Biochemist: A phenylalanine stands out in the C-terminal tail of our target, the bacterial UPF0235 protein XD97_0140.

The target sequence is: MLYIKEEKDEVFFKVRVQPRASKNQLAGLYGDAVKLRLTAPPVDGKANEACRDYLARLLRVPRAQVEVVSGLTGRNKLIKVTGLGIEAVLKALEFKKIKV

The starting minibinder, 94 residues long, is: DRLRALFEALFRELKDMGFDIRLLDIEETDDRVRVTFEVDGRERTMTFPRFRPKPGTIQTIPLRIEVSPKSTLYMFIRRKPDGQLELFYQIRPN

Folding the sequences together gives this model.
Amino acid sequence: MLYIKEEKDEVFFKVRVQPRASKNQLAGLYGDAVKLRLTAPPVDGKANEACRDYLARLLRVPRAQVEVVSGLTGRNKLIKVTGLGIEAVLKALEFKKIKV
Amino acid sequence: DRLRALFEALFRELKDMGFDIRLLDIEETDDRVRVTFEVDGRERTMTFPRFRPKPGTIQTIPLRIEVSPKSTLYMFIRRKPDGQLELFYQIRPN
């Protein structure tokens, strides 16, 4: 089940990075994380920067509002997004909202 | 707090997508919600904690439903600070 939390004006969620992909894309769910394919190699923080860049673009927020808060050296990363609510994040992660 | 209306709308959308699924019942007690539904002619039940209303807070319940042998629905039911409920979902292949 996807790990996602909203605290005030911050949203936390987990990603699992698959590096050296043919293009950057969301690749569904893996355990408690969003699976994220990135073209960047898994070295020298390049995966972390590619992750921040992609998510900032996806979420339509400045890069400074996206932070890798744990998992800096691993494939499993905890992401913090500021300035968005959980609804906007879920929609960007391809969740659909039920209309009543 | 129209939890039934959200589940009715969800199951209608699933049916429109071609899944063999239907909502049978929703039972709310003081501390739990039980949802009974049918998938591919087989009855299923899921149970989750009832939202405890506390003004100004956000509560989120993650749930999942196997909507076919090959597909799983992942959902979040969110209680907004004003008390209104929202349901978000995504369907993924297994």

How does the binder meet that ring?

Structural biologist: That is target Phe95, and binder Phe76, Phe88 and Gln90 gather around it. The binder's sixth strand pairs with the target's tail through backbone hydrogen bonds, while its first helix lies against target Ile98 and Val100. These structures and every effect I describe are computed predictions, not measurements. Each edit is made on the best design so far, the incumbent, and judged against it.

Biochemist: Is binding better after Gln90Tyr, or not?

Structural biologist: It's predicted to be worse. This sixth-strand glutamine hydrogen-bonds to the backbone of target Leu93 and Glu94. Tyrosine still touches target Phe95, but trades those bonds for one to the target's Leu2 backbone and a contact with its Leu29. Neighboring contacts shift too, though I suspect the original bonds matter most.

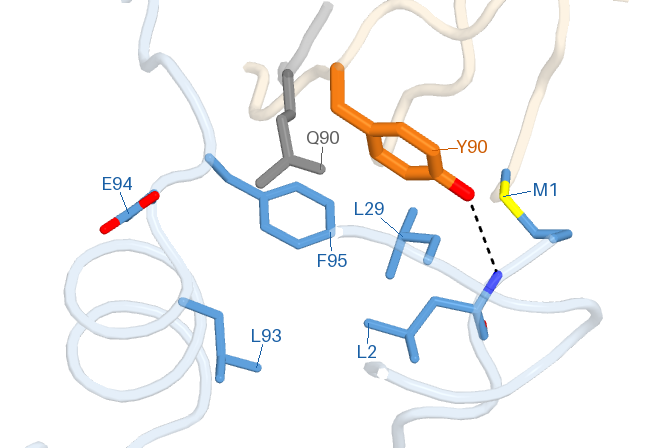
Gln90Tyr, old side chain gray and new orange, with target Leu2, Leu29, Leu93, Glu94 and Phe95 in blue. Only one of the repeated predictions is pictured each time, with dashes for its possible hydrogen bonds; the text counts only contacts that most of the models share.

Biochemist: Might the Ala5Glu design bind the target more poorly?

Structural biologist: No; predicted binding is similar. Alanine and glutamate both merely graze target Val100 from the first helix, so the new charge seems to have little to act on.

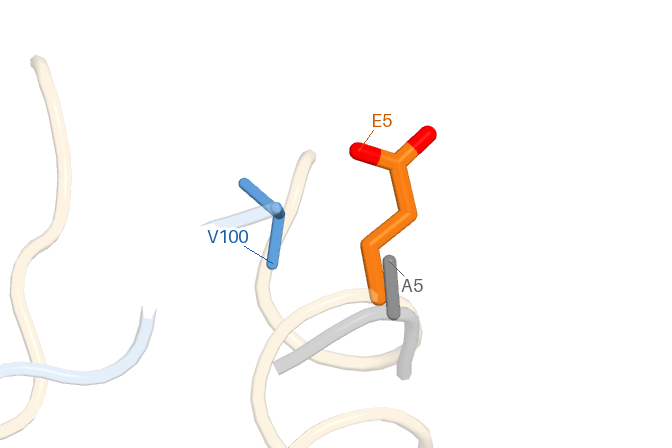
Ala5Glu beside target Val100.

Biochemist: How does Gln90Lys change affinity?

Structural biologist: It probably lowers it, by the prediction. Lysine keeps the contact with target Phe95 and the bond to the target's Leu93 backbone, but replaces the backbone bond to target Glu94 with a salt bridge. As with tyrosine, a new interaction apparently fails to repay what glutamine's amide provides.

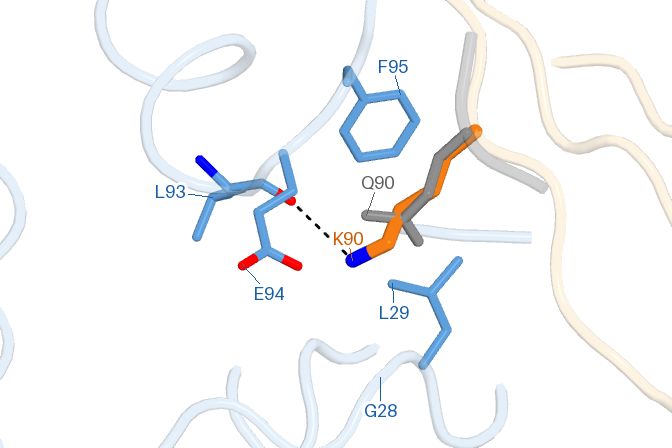
Gln90Lys with target Leu93, Glu94 and Phe95.

Biochemist: Is Ala9Leu a gain-of-affinity edit?

Structural biologist: No, computed affinity is essentially unchanged. Leucine reaches from the first helix to target Ile98, which alanine hardly touches, but binder Leu87 stops packing there. The gain and loss may cancel.

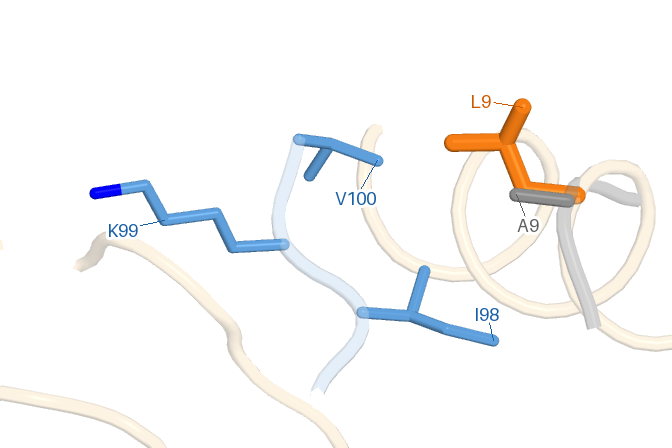
Ala9Leu near target Ile98, Lys99 and Val100.

Biochemist: Is binding better after Phe88Ile?

Structural biologist: No, it's predicted to be far worse. From the sixth strand, isoleucine meets target Glu87, Leu90, Phe95 and Lys97, just as phenylalanine does, while binder Phe76 loses target Met1. That hardly explains so large a drop. Perhaps a short, beta-branched side chain fills the space poorly.

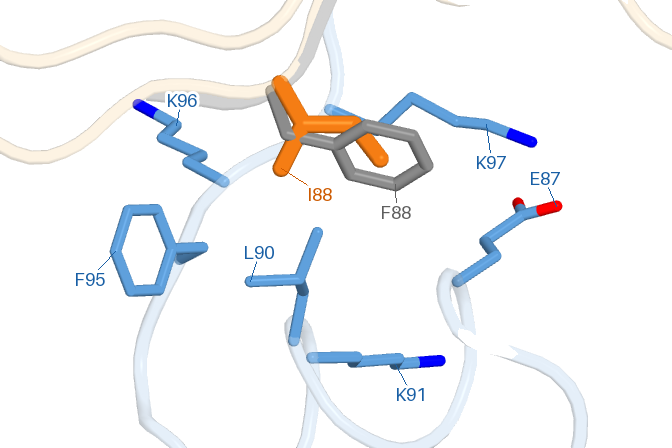
Phe88Ile among target Glu87, Leu90, Phe95 and Lys97.

Biochemist: Would you expect Arg92Trp to weaken binding?

Structural biologist: Yes, poorer binding is expected. Arginine, late in the sixth strand, rests on target Gly28. Tryptophan spreads across target Ala27, Gly28 and Leu29, and binder Phe76 loses target Met1. The bulky ring may disturb the fit despite covering more surface.

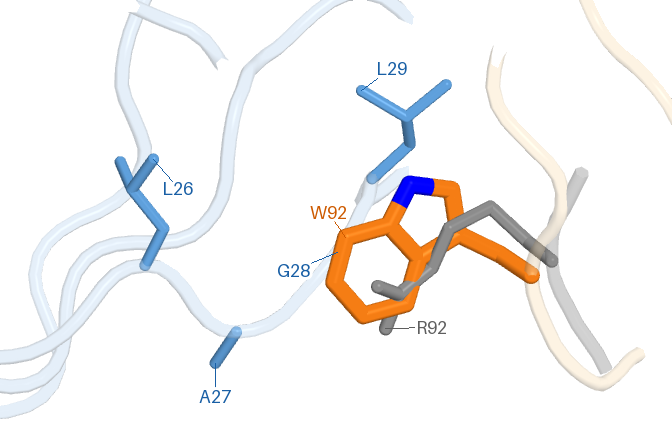
Arg92Trp with target Ala27, Gly28 and Leu29.

Biochemist: What does Ile58His do to affinity?

Structural biologist: It leaves predicted affinity about the same. This loop isoleucine leans on target Glu6, and histidine hydrogen-bonds to it instead. A polar partner suits a carboxylate, but competition from water may make the exchange an even one.

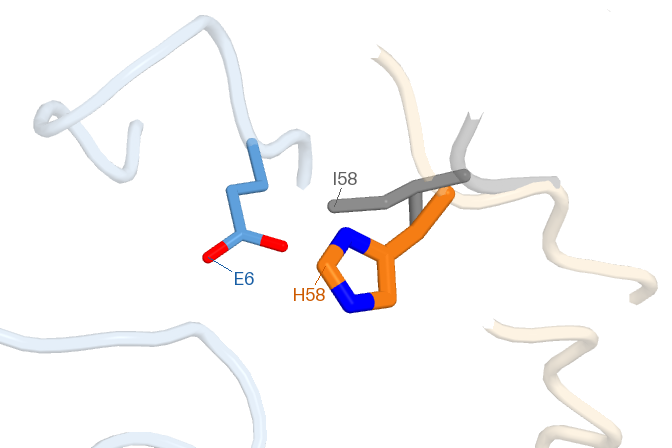
Ile58His beside target Glu6.

Biochemist: Does Leu6Lys gain any affinity?

Structural biologist: No, modelled affinity holds steady. Leucine in the first helix sits against target Ile98 and Val100, whereas lysine only brushes them. That packing appears dispensable.

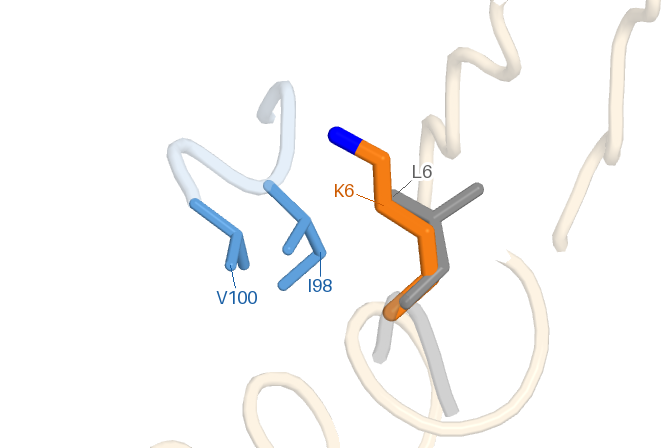
Leu6Lys with target Ile98 and Val100.

Biochemist: Is binding better with Leu10Tyr, or not?

Structural biologist: It's worse in the prediction. Both side chains touch target Ile98 from the first helix, so the contacts offer no explanation. The larger, more polar tyrosine may simply be harder to accommodate.

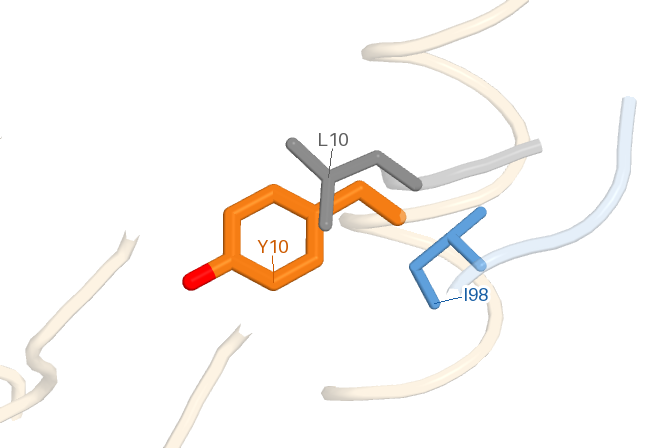
Leu10Tyr beside target Ile98.

Biochemist: Might the Leu87Phe design bind more poorly?

Structural biologist: Yes, weaker binding is expected. This sixth-strand leucine holds target Ile98 through both a backbone hydrogen bond and side-chain packing. Phenylalanine keeps the bond but loses the packing, and a new contact between binder Ala5 and target Val100 apparently doesn't compensate.

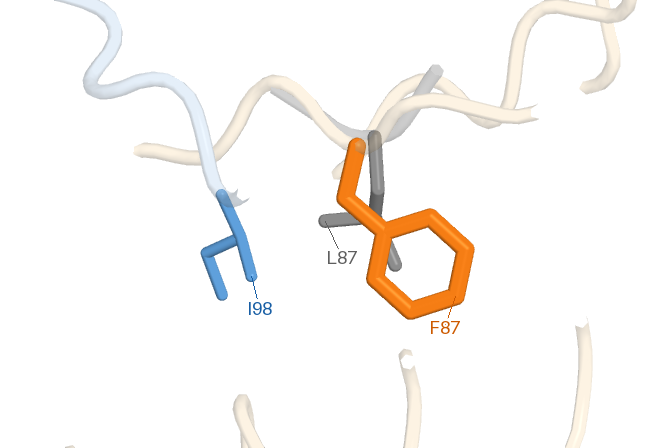
Leu87Phe with target Ile98.

Biochemist: How does Phe88Met affect affinity?

Structural biologist: Predicted affinity hardly moves. Methionine keeps target Leu90, Phe95 and Lys97, and exchanges target Glu87 for Lys96. Among other shifts, binder Phe76 loses target Met1 and Ile4, while binder Gln59 and Thr60 pick up target Met1 and Leu2, respectively. A flexible hydrophobic chain may adapt where isoleucine can't. The starting design remains the incumbent.

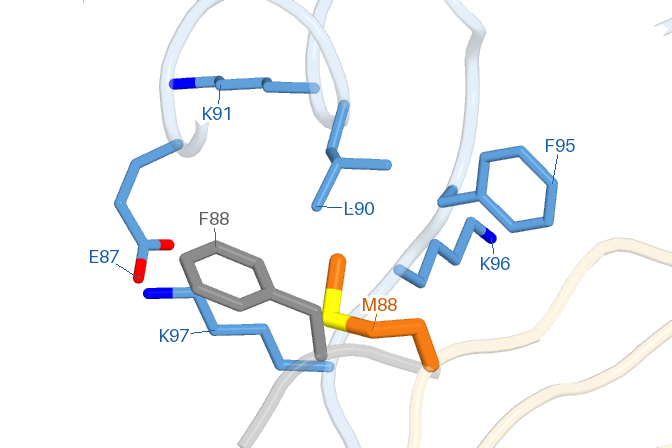
Phe88Met among target Glu87, Leu90, Phe95, Lys96 and Lys97.

Biochemist: Is Glu86Val a gain-of-affinity edit?

Structural biologist: Yes, predicted affinity improves. The sixth-strand glutamate forms a salt bridge with target Lys97, but also lies close to the negative charge of target Glu87. Valine gives up the bridge while still touching that lysine, and binder Arg78 now packs and pairs with target Glu87. Relieving the repulsion plausibly permits that pairing. This design becomes the incumbent.

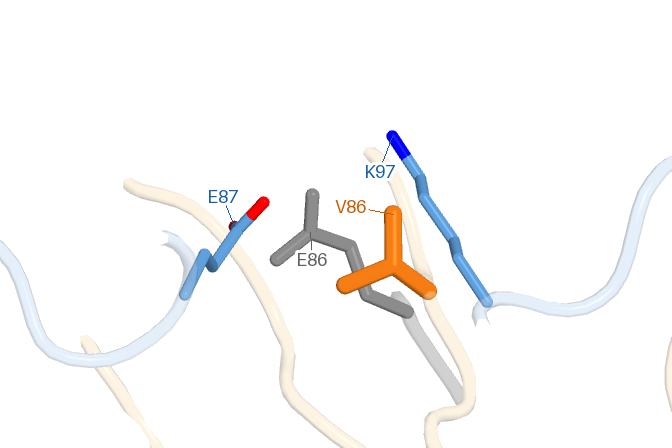
Glu86Val with target Glu87 and Lys97.

Biochemist: With Val86 in place, is binding better after Tyr89Met?

Structural biologist: Not better; it's computed to be about the same. Methionine preserves the sixth strand's backbone bond to target Lys96 and its packing against target Lys96 and Ile98, although binder Leu10 loses that isoleucine. The aromatic ring seems optional, but the incumbent keeps tyrosine.

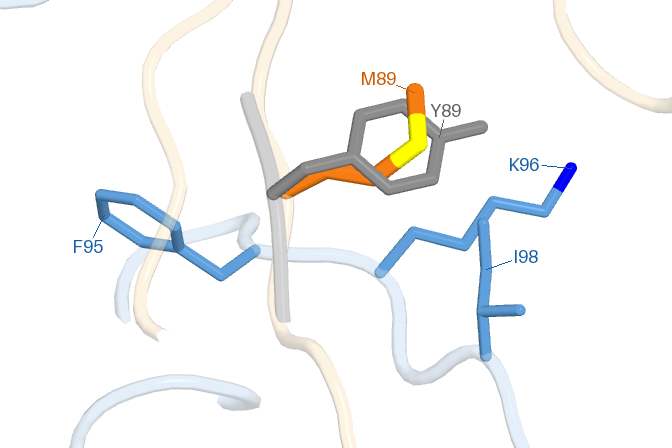
Tyr89Met near target Phe95, Lys96 and Ile98.

Biochemist: Should we expect poorer binding from Leu87Arg?

Structural biologist: Yes, far poorer binding is expected. Leucine bonds and packs with target Ile98, but with arginine the binder can't be placed reliably, so I can't describe new contacts. Taken with phenylalanine, this suggests the position needs leucine's shape as well as its hydrophobicity.

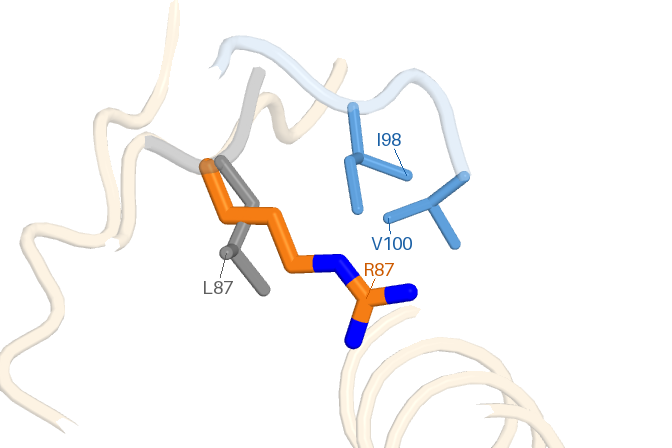
Leu87Arg with target Ile98 and Val100.

Biochemist: How does Lys80Arg change affinity?

Structural biologist: It's predicted to raise it. Lysine on the fifth strand scarcely reaches target Glu87, whereas arginine forms a salt bridge with it. The longer reach and broad guanidinium group seem to outweigh coming near the positive charge of target Lys97. Arg80 joins Val86 in the incumbent.

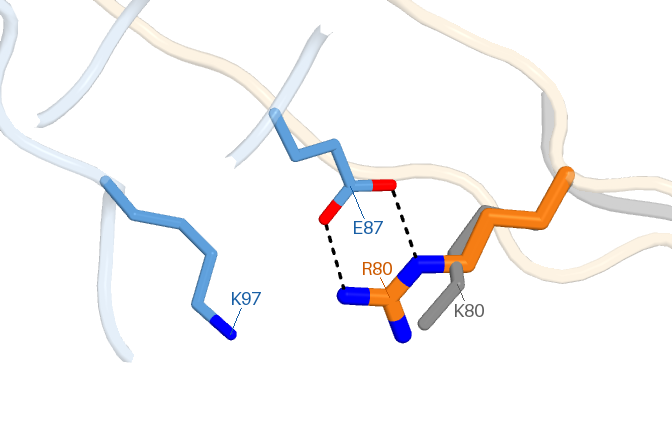
Lys80Arg with target Glu87 and Lys97.

Biochemist: Does Phe88His bring a gain in affinity?

Structural biologist: No, it sharply reduces modelled affinity. Histidine retains target Leu90, Phe95 and Lys97 but loses the target's Glu87 and Lys91. Binder Tyr74 and Phe76 also lose contacts near the target's N-terminus, and binder Arg80 approaches the like-charged target Lys99. Since methionine tolerates some similar losses, I suspect the smaller, polar ring is ill suited to this hydrophobic patch.

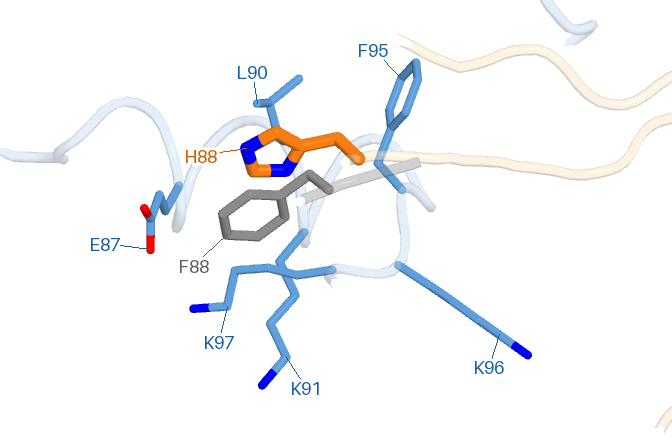
Phe88His among target Glu87, Leu90, Lys91, Phe95 and Lys97.

Biochemist: Is binding better after Pro62Thr, or not?

Structural biologist: It's predicted to be worse. Either residue touches target Met1 from the fourth strand, so the contacts don't account for it. Proline's restraint on the backbone might help hold the local shape.

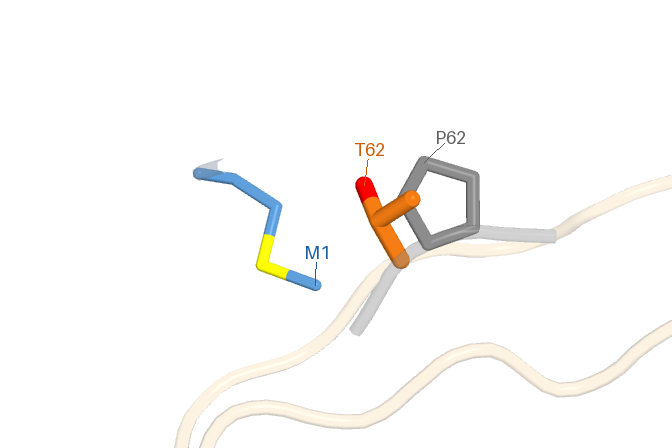
Pro62Thr beside target Met1.

Biochemist: Might Ala5Arg weaken binding?

Structural biologist: No; similar binding is expected. Arginine lies against target Val100, which alanine only skims, but the added contact brings no evident benefit. As with glutamate, this first-helix position seems indifferent, and the incumbent stays.

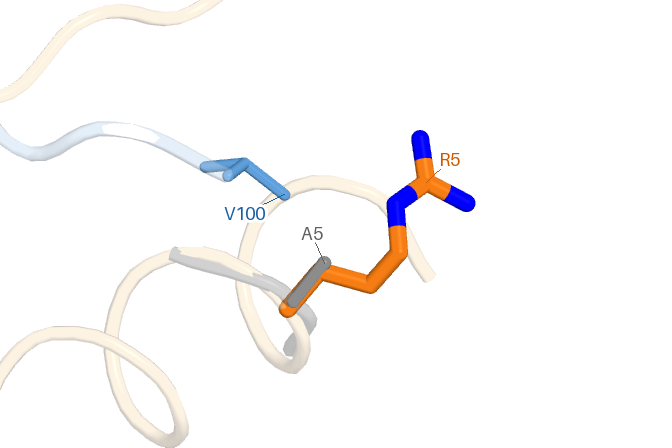
Ala5Arg beside target Val100.

Biochemist: Which design is best overall?

Structural biologist: The one carrying Glu86Val/Lys80Arg. It's predicted to bind far better than the starting design, and its interface is modelled with confidence.

Its sequence is: DRLRALFEALFRELKDMGFDIRLLDIEETDDRVRVTFEVDGRERTMTFPRFRPKPGTIQTIPLRIEVSPKSTLYMFIRRRPDGQLVLFYQIRPN

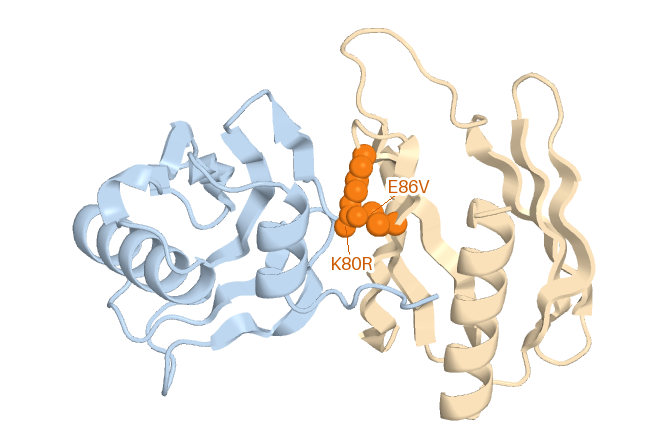
The final complex, target pale blue and binder pale orange, with the Glu86Val/Lys80Arg side chains as orange spheres.

Biochemist: So what does this target want from a binder?

Structural biologist: The predictions favor a strand paired with the target's tail, with binder residues 87 and 89 bonded to the backbone of target Ile98 and Lys96. They favor leucine at binder positions 10 and 87 against that isoleucine, and phenylalanine or methionine at 88 against target Leu90 and Phe95. Binder Gln90 is preferred, apparently for its bonds to the target backbone, and Pro62 and Arg92 are worth keeping. Binder Tyr74 and Phe76 add hydrophobic contacts, though no edit tests them.

Around target Glu87, the predictions favor positive charge without a competing acid: arginines at binder positions 78 and 80, and neutral valine at 86. Extra contacts from binder positions 5 and 9 offer little. The binder edits to avoid are the larger aromatics at 10, 87, 90 and 92, lysine at 90, threonine at 62 and, above all, arginine at 87 or isoleucine or histidine at 88.